Side-chain requirements of a minibinder against a RelE/ParE family toxin

A surface that places greasy side chains beside exposed backbone and acidic groups poses a double chemical problem: a binder must cover the hydrocarbon while finding partners for the polar atoms it takes out of water. The site studied here, on a type II toxin-antitoxin system RelE/ParE family toxin from Raoultibacter, is such a surface, and the binder is a 91-residue miniprotein. All structures and binding effects described below are computed estimates, and none has been tested experimentally.

Target sequence: MIFLAVRLTMLDYVIGPAMRKDLKKIKSKDLAQIISAAIDSIREDPSCGTAKVGDLAGLVVYRFSHKGVSYRLGYYYSSERSAIVFSLFDTREDFYSRAKRVYDPKTLDASGSSVS

Starting binder sequence: MEKEERLKELPNILYELHHKIRKIFRQFAREHPELFENIEPYENSIYFQYEKEPDDPEFKRLKKELDFLIDIYSELLKEKEKLLKELEEKQ

The predicted pose of the binder on its target:
């Protein structure tokens, strides 16, 4: 019997300013708990979301539904901050247009502009 | 390198290793699900087991890479923890 195990620590994180405003609007305890669990899941394994391409390269999007509403949670890893940045939370309908407005140019340098 | 500069660098290196380790682990879970049967999950851990190695050259190659990445990850994590402790004692 060969057993392989490794313990990976949860990654550090910050809440970005747009995300901070989005979280203040949330009135449902159930929704807040789901978002908190999603943040923990992302900190344990950032690849649990879908990596975006094109104009949003470097952004990762975590999807979930609650009471018939589809939500999106956007994040990326910032080498400058040495942490995951939670950048945006919205319904599916508004998320991607807002992401293009709040996406930080430094994110392109940290997550996708060049591999060399 | 100063301890503070190293402490900014280490999380970035650990993030990259975390990603590579998770990628190999997910490939094993997809291609060799039997390795994950009858194992109790626990928090923030990746694990699998076998009595005989899968008859798959790609598994052997990836397993060597995984072992190497885990060794480096563990070493750098110990270094980060040591530096954090030293910085706290100085404050």
């Amino acid at each position: 019997m060969i057993f392989l195990a490794v313990r990976l620590t949860m990654l550090d994180y910050v809440i970005g300013p747009a995300m901070r405003k989005d979280l203040k609007k949330i009135k449902s305890k159930d929704l807040a708990q789901i978002i908190s669990a999603a943040i923990d899941s992302i900190r344990e394994d950032p690849s649990c979301g879908t990596a975006k391409v094109g104009d949003l390269a470097g952004l990762v999007v975590y999807r979930f539904s609650h009471k018939g509403v589809s939500y999106r949670l956007g994040y990326y890893y910032s080498s400058e901050r040495s942490a995951i940045v939670f950048s945006l939370f919205d319904t599916r309908e508004d998320f991607y247009s807002r992401a293009k407005r709040v996406y930080d140019p430094k994110t392109l340098d940290a997550s996708g502009s060049s591999v060399s | 390198m100063e301890k503070e500069e190293r402490l900014k660098e280490l999380p970035n290196i650990l993030y990259e290793l975390h990603h590579k380790i998770r990628k190999i682990f997910r490939q094993f879970a997809r291609e060799h699900p039997e390795l994950f049967e009858n194992i109790e999950p626990y928090e923030n851990s990746i694990y699998f087991q076998y009595e005989k190695e899968p008859d798959d050259p790609e598994f052997k190659r990836l397993k060597k890479e995984l072992d190497f990445l885990i060794d480096i990850y563990s070493e750098l994590l110990k270094e980060k923890e040591k530096l954090l402790k030293e910085l706290e004692e100085k404050q």

In the starting model, the binder's strand, including I46, F48 and Y50, pairs through backbone hydrogen bonds with the target's hydrophobic N-terminal strand. The binder's first helix runs past target Y77, S79 and S82 to the acidic E44 and D45, and its second helix covers target L4, V6, L8 and T9. Each design modifies the best design so far, initially this one, and is judged against it.

The variant with H to V at position 18 is predicted to bind less avidly than the starting design. Binder H18, in the first helix, rests against target L8 and hydrogen-bonds to the backbone of target E44. Valine is shorter and has no polar group, which may explain the loss, although the variant yields no reliable bound structure to inspect.

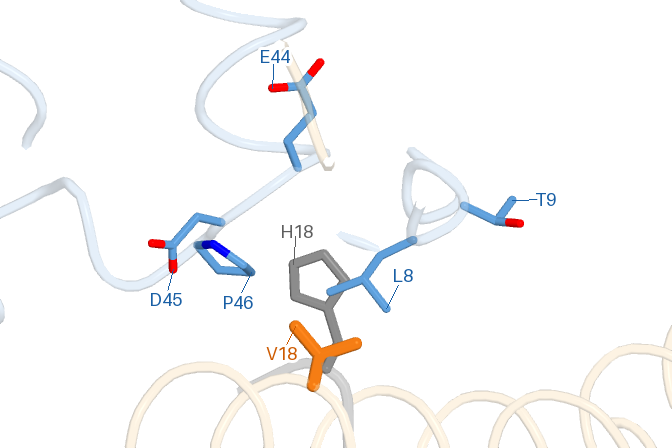
H to V at position 18 near target L8, E44 and D45, with the old side chain gray, the new one orange and target residues blue. Here and below, any dashes link polar atoms that lie close in one sampled model; the text follows the consensus of the predictions, so the two can differ.

If F is changed to Y at position 48, the binder is expected to bind about equally well. Either ring lies against target L4, and the backbone hydrogen bond from this strand position to L4 persists. The added hydroxyl finds no partner, and the substitution is not retained.

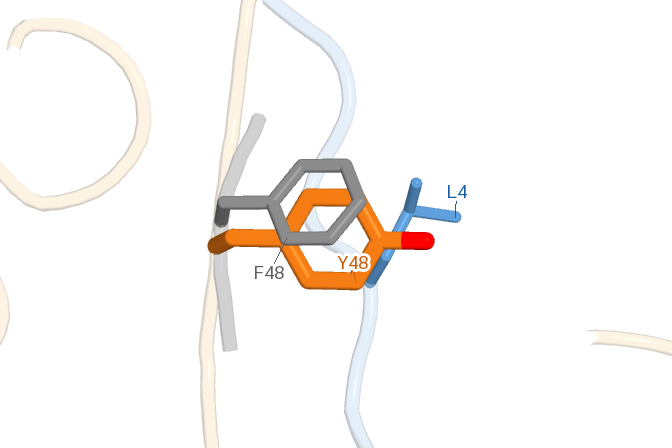
F to Y at position 48 beside target L4.

Introduced together, Y to M at position 15 and Q to I at position 49 are predicted to impair binding severely. Binder Y15, in the first helix, covers target L11, P46 and Y77, while Q49, in the strand, touches target M1 and F3. No dependable complex emerges, and the harm cannot be apportioned between the substitutions.

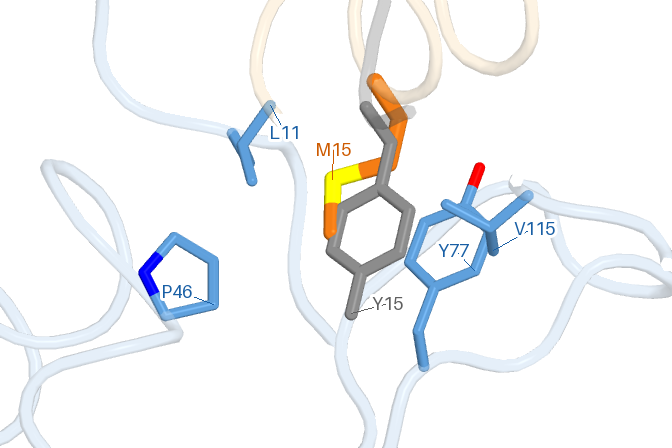
Y to M at position 15 among target L11, P46 and Y77.

On computational assessment, H to Q at position 18 seems to help binding. Glutamine retains both the packing on target L8 and the hydrogen bond to the target E44 backbone. Taken with valine, this suggests that the position needs reach and a polar tip. The contacts do not explain the advantage over histidine, since binder I21 and I46 actually lose packing on target L8 and V6, respectively. This becomes the best design so far.

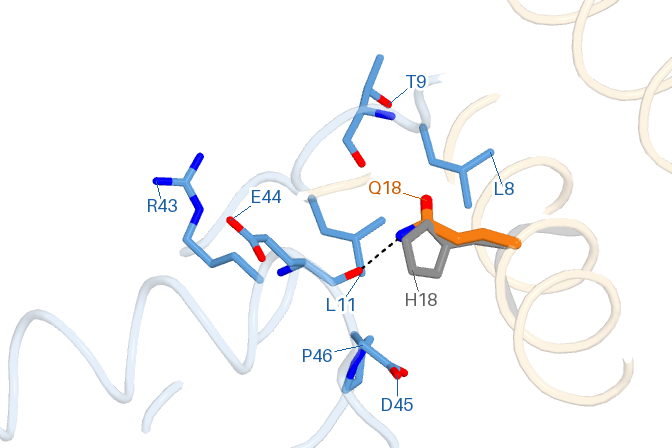
H to Q at position 18 near target L8, E44 and D45.

The variant with Y to Q at position 15 is predicted to bind less avidly than the best design so far. Glutamine still touches target L11 and Y77 and adds a hydrogen bond to target S114, while binder Q49 leaves target F3. A slim amide plausibly covers this hydrophobic patch less well than a broad ring, a loss that the new bond does not repay.

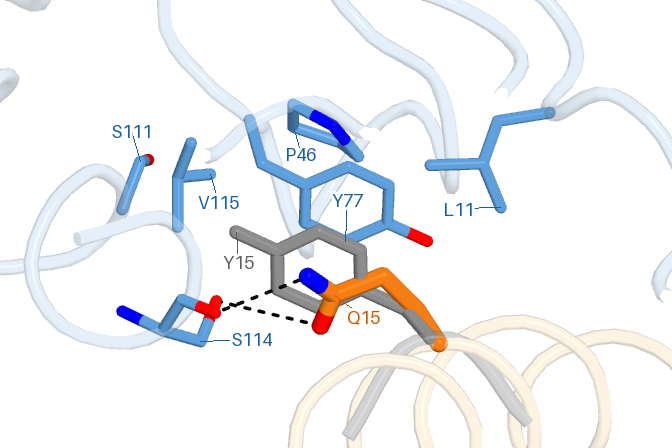
Y to Q at position 15 near target L11, Y77 and S114.

If H is changed to R at position 19, predicted binding stays about the same. Binder H19, in the first helix, only grazes target S47, and arginine makes no lasting contact, so the position appears peripheral. The salt bridge from binder R26 to target D45 also disappears without evident cost. Histidine is kept.

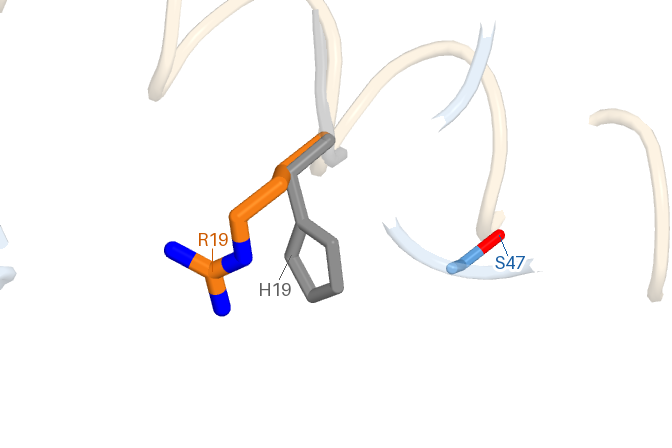
H to R at position 19 beside target S47.

When introduced into this binder, Y to R at position 15 impairs predicted binding. Arginine reaches target L11 and Y77 as tyrosine does, but probably suits them less because it is flexible and charged. The strand pairing also shifts: binder I46 gains a backbone bond to target A5, and F48 loses its bond to target L4.

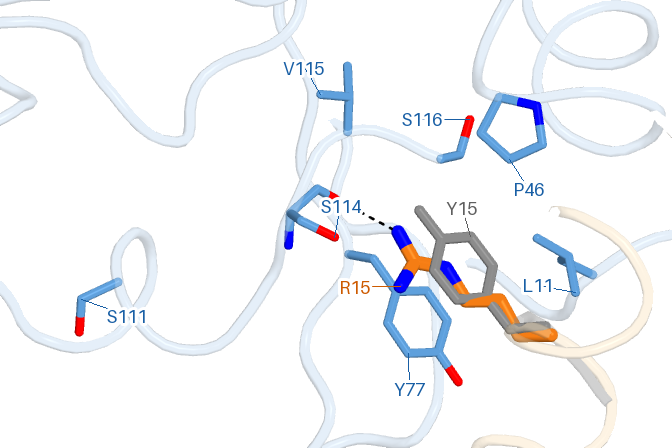
Y to R at position 15 near target L11, P46 and Y77.

In the models, Y to L at position 15 seems to hurt binding greatly. No trustworthy complex is obtained to compare with tyrosine's packing on target L11 and Y77. Since leucine is thoroughly nonpolar, hydrophobicity alone appears insufficient, and the ring's length and flat face may be what matter.

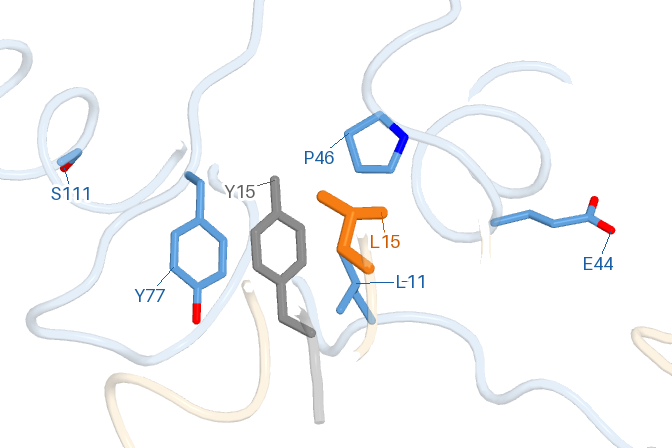
Y to L at position 15 near target L11, P46 and Y77.

The variant with N to L at position 44 is expected to bind more avidly than the best design so far. In the loop before the binder's strand, asparagine forms a backbone bond with target L8 and packs against target E44. Leucine preserves these and extends over target L8, T9 and M10, presumably burying more nonpolar surface. The strand also shifts, with binder S45 bonding to target R7, I46 pairing with target A5 and F48 leaving target L4. A similar shift accompanies arginine at position 15, so the new packing is the likelier source of the gain. L44 is carried forward.

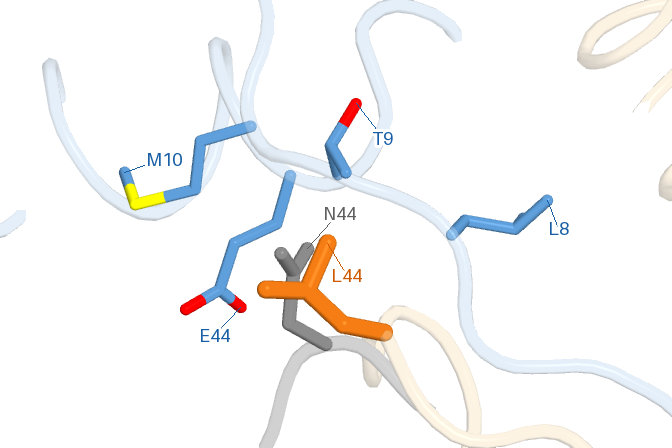
N to L at position 44 among target L8, T9, M10 and E44.

If Y to I at position 15 is combined with Y to E at position 42, the binder is expected to bind far worse. The ring that covers target L11 and Y77 is removed, and an acid replaces a loop residue that brushes target E44 and D45. Lost packing and charge repulsion are both plausible, but the variant has no credible binding mode and the effects cannot be separated.

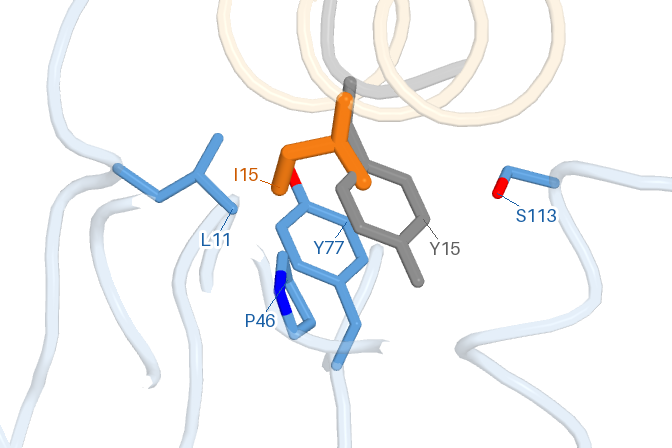
Y to I at position 15, with the variant laid onto the earlier design's pose, near target L11, P46 and Y77.

Introduced as a pair, P to D at position 11 and L to D at position 44 sharply impair predicted binding. Binder P11, in the first helix, rests on target S82, whereas aspartate there brings a like charge close to target D12. At position 44, aspartate gives up leucine's packing and backbone bond, scarcely reaching target L8. Either change could account for the decline.

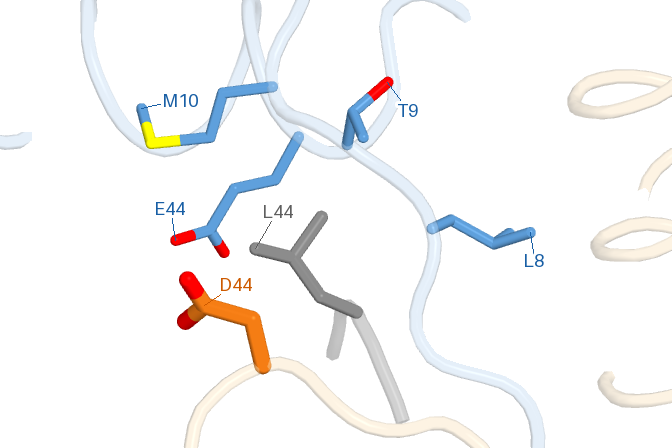
L to D at position 44 near target L8, T9, M10 and E44.

As modelled, F to L at position 48 seems to hurt binding. In the shifted strand, phenylalanine pairs with the backbone of target F3 and covers target A5. Leucine pairs with target L4 instead and packs against nothing, while binder I46 and Y50 lose contact with target V6 and F3, respectively. An aromatic ring may help to hold this alignment.

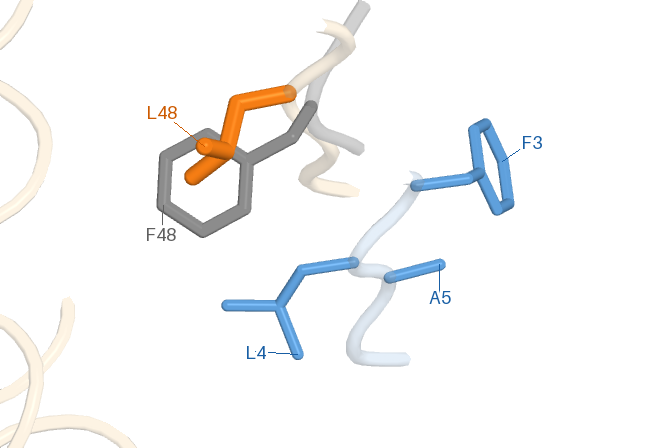
F to L at position 48 beside target F3, L4 and A5.

The variant with F to M at position 48 and Y to S at position 73 is predicted to bind far less avidly. Methionine pairs with and packs on target L4, and binder I46 loses its backbone bond to target A5. In the second helix, binder Y73 covers target V6 and L8 and hydrogen-bonds to target T9, none of which serine sustains. Both rings may contribute, though their shares are unresolved.

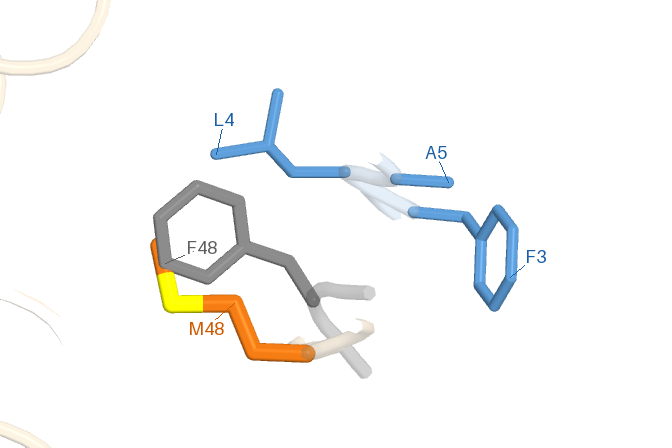
F to M at position 48 beside target F3, L4 and A5.

If E to A at position 43 and S to H at position 45 are both made, the binder is expected to bind about equally well. In the loop, alanine touches target E44 where glutamate has no stable contact. In the strand, histidine trades serine's hydrogen bond to target R7 for packing against it. These changes may be minor or may cancel, and neither is retained.

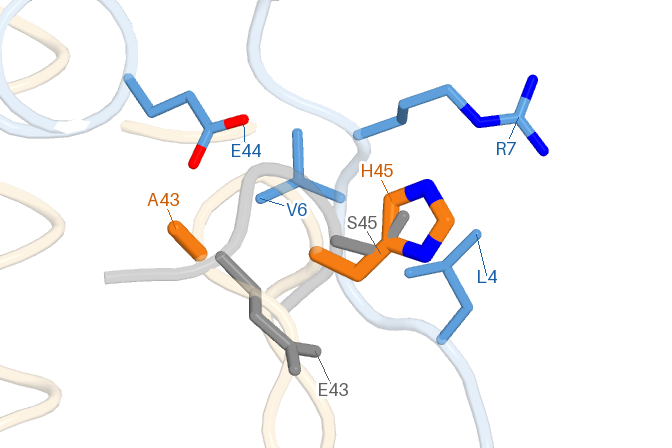
S to H at position 45 and E to A at position 43 near target R7 and E44.

When introduced into this binder, N to E at position 12 greatly impairs predicted binding. From the first helix, binder N12 hydrogen-bonds to target Y77 and the backbone of target S79, fitting against target S79 and S82. Glutamate is longer, charged and unable to donate a hydrogen bond, so it probably cannot reproduce this arrangement. The complex can no longer be modelled with confidence.

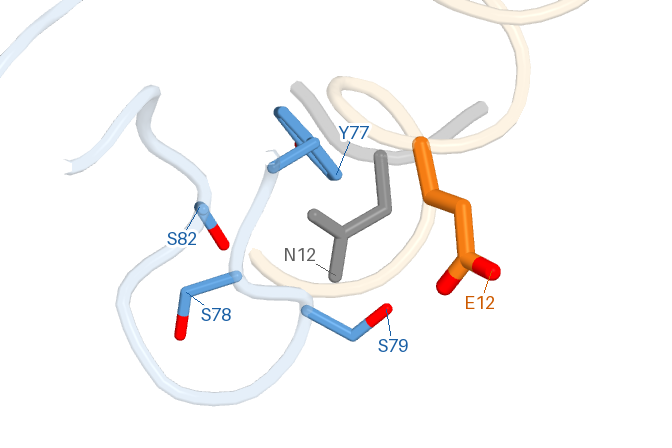
N to E at position 12 near target Y77, S79 and S82.

Computationally, Y to V at position 15 with L to Y at position 44 seems to hurt binding severely. Valine removes the ring over target L11 and Y77, and tyrosine adds bulk where leucine meets target L8, T9 and M10. No reliable pose results. The earlier losses at position 15 could suffice to explain this, leaving tyrosine's effect at position 44 unknown.

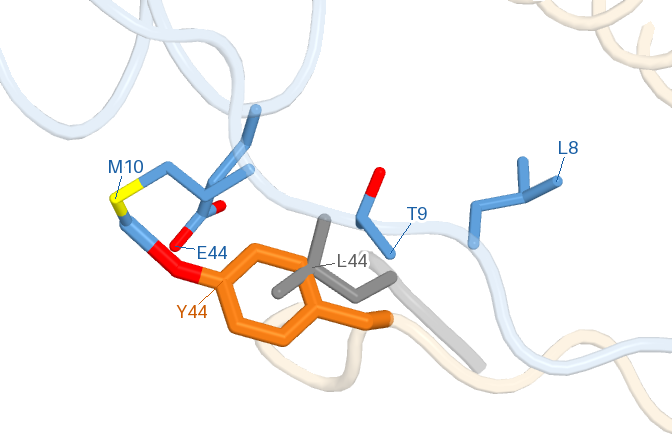
L to Y at position 44 near target L8, T9, M10 and E44.

The variant with I to L at position 46 and F to Y at position 48 is predicted to bind more avidly than the best design so far. Leucine keeps isoleucine's backbone bonds to target A5 and V6 and its packing on target V6 and L8. Tyrosine keeps the backbone bond to target F3 and now packs on F3 as well as A5, while binder Y47 leaves F3. Tyrosine alone is roughly neutral in the starting design, but the strand has since shifted, so neither substitution can be credited individually. Both are carried forward.

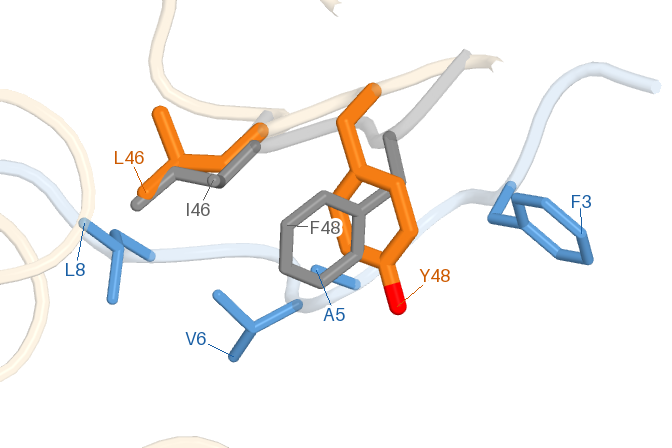
I to L at position 46 and F to Y at position 48 along target F3, A5, V6 and L8.

If K is changed to Y at position 63, the binder is expected to bind far worse. Lysine, in the second helix, makes no persistent contact at this stage, whereas tyrosine packs against target I2 and L4. However, binder L44 loses its backbone bond and packing with target L8, Y42 takes over that bond, and F25 leaves target A5. The new ring appears to gain local contact by displacing a better arrangement.

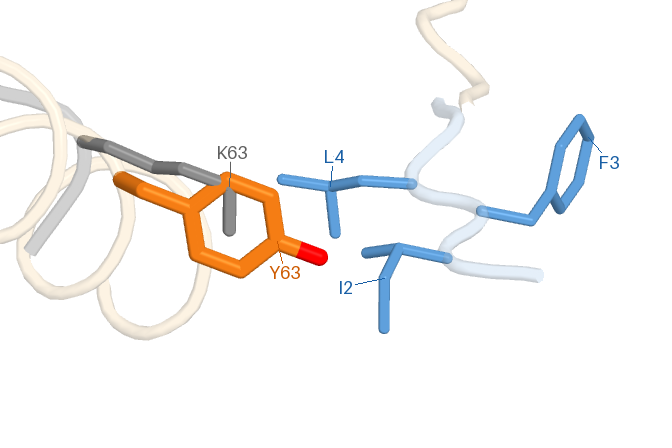
K to Y at position 63 near target I2, F3 and L4.

The best design overall therefore carries H to Q at position 18, N to L at position 44, I to L at position 46 and F to Y at position 48. It is predicted to bind far better than the starting design, through a confidently modelled interface.

Final binder sequence: MEKEERLKELPNILYELQHKIRKIFRQFAREHPELFENIEPYELSLYYQYEKEPDDPEFKRLKKELDFLIDIYSELLKEKEKLLKELEEKQ

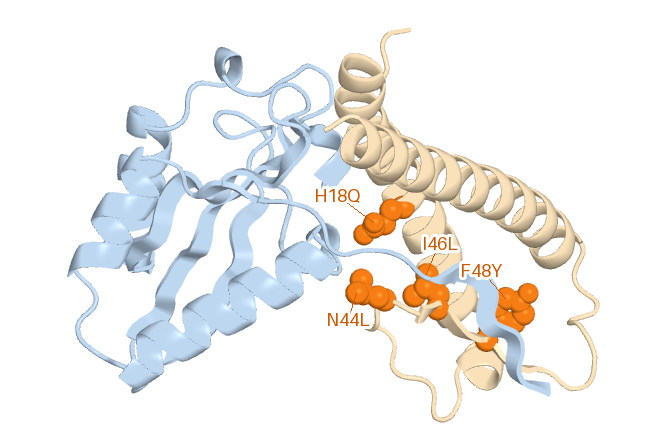
The whole final complex, with the target pale blue, the binder pale orange and side chains that differ from the start as orange spheres.

For this target, the predictions favor a binder strand that pairs with the target's N-terminal backbone and covers its nonpolar side chains. That means leucine at binder position 44 over target L8, T9 and M10, an aliphatic residue at position 46 and an aromatic one at position 48, with L46 and Y48 the best pair examined. On the first helix they favor a small neutral amide at position 12, tyrosine at position 15 against target L11 and Y77, and glutamine at position 18 reaching the target E44 backbone. Y73 in the second helix appears worth keeping, although it is only changed in combination, while positions 19, 43 and 45 seem more tolerant. The predictions disfavor glutamate at position 12, nonaromatic residues at positions 15 and 48, valine at position 18 and, less certainly, acids at positions 11, 42 and 44. They also warn against added bulk, such as tyrosine at position 63, that makes new contacts at the expense of the established pairing with target L8.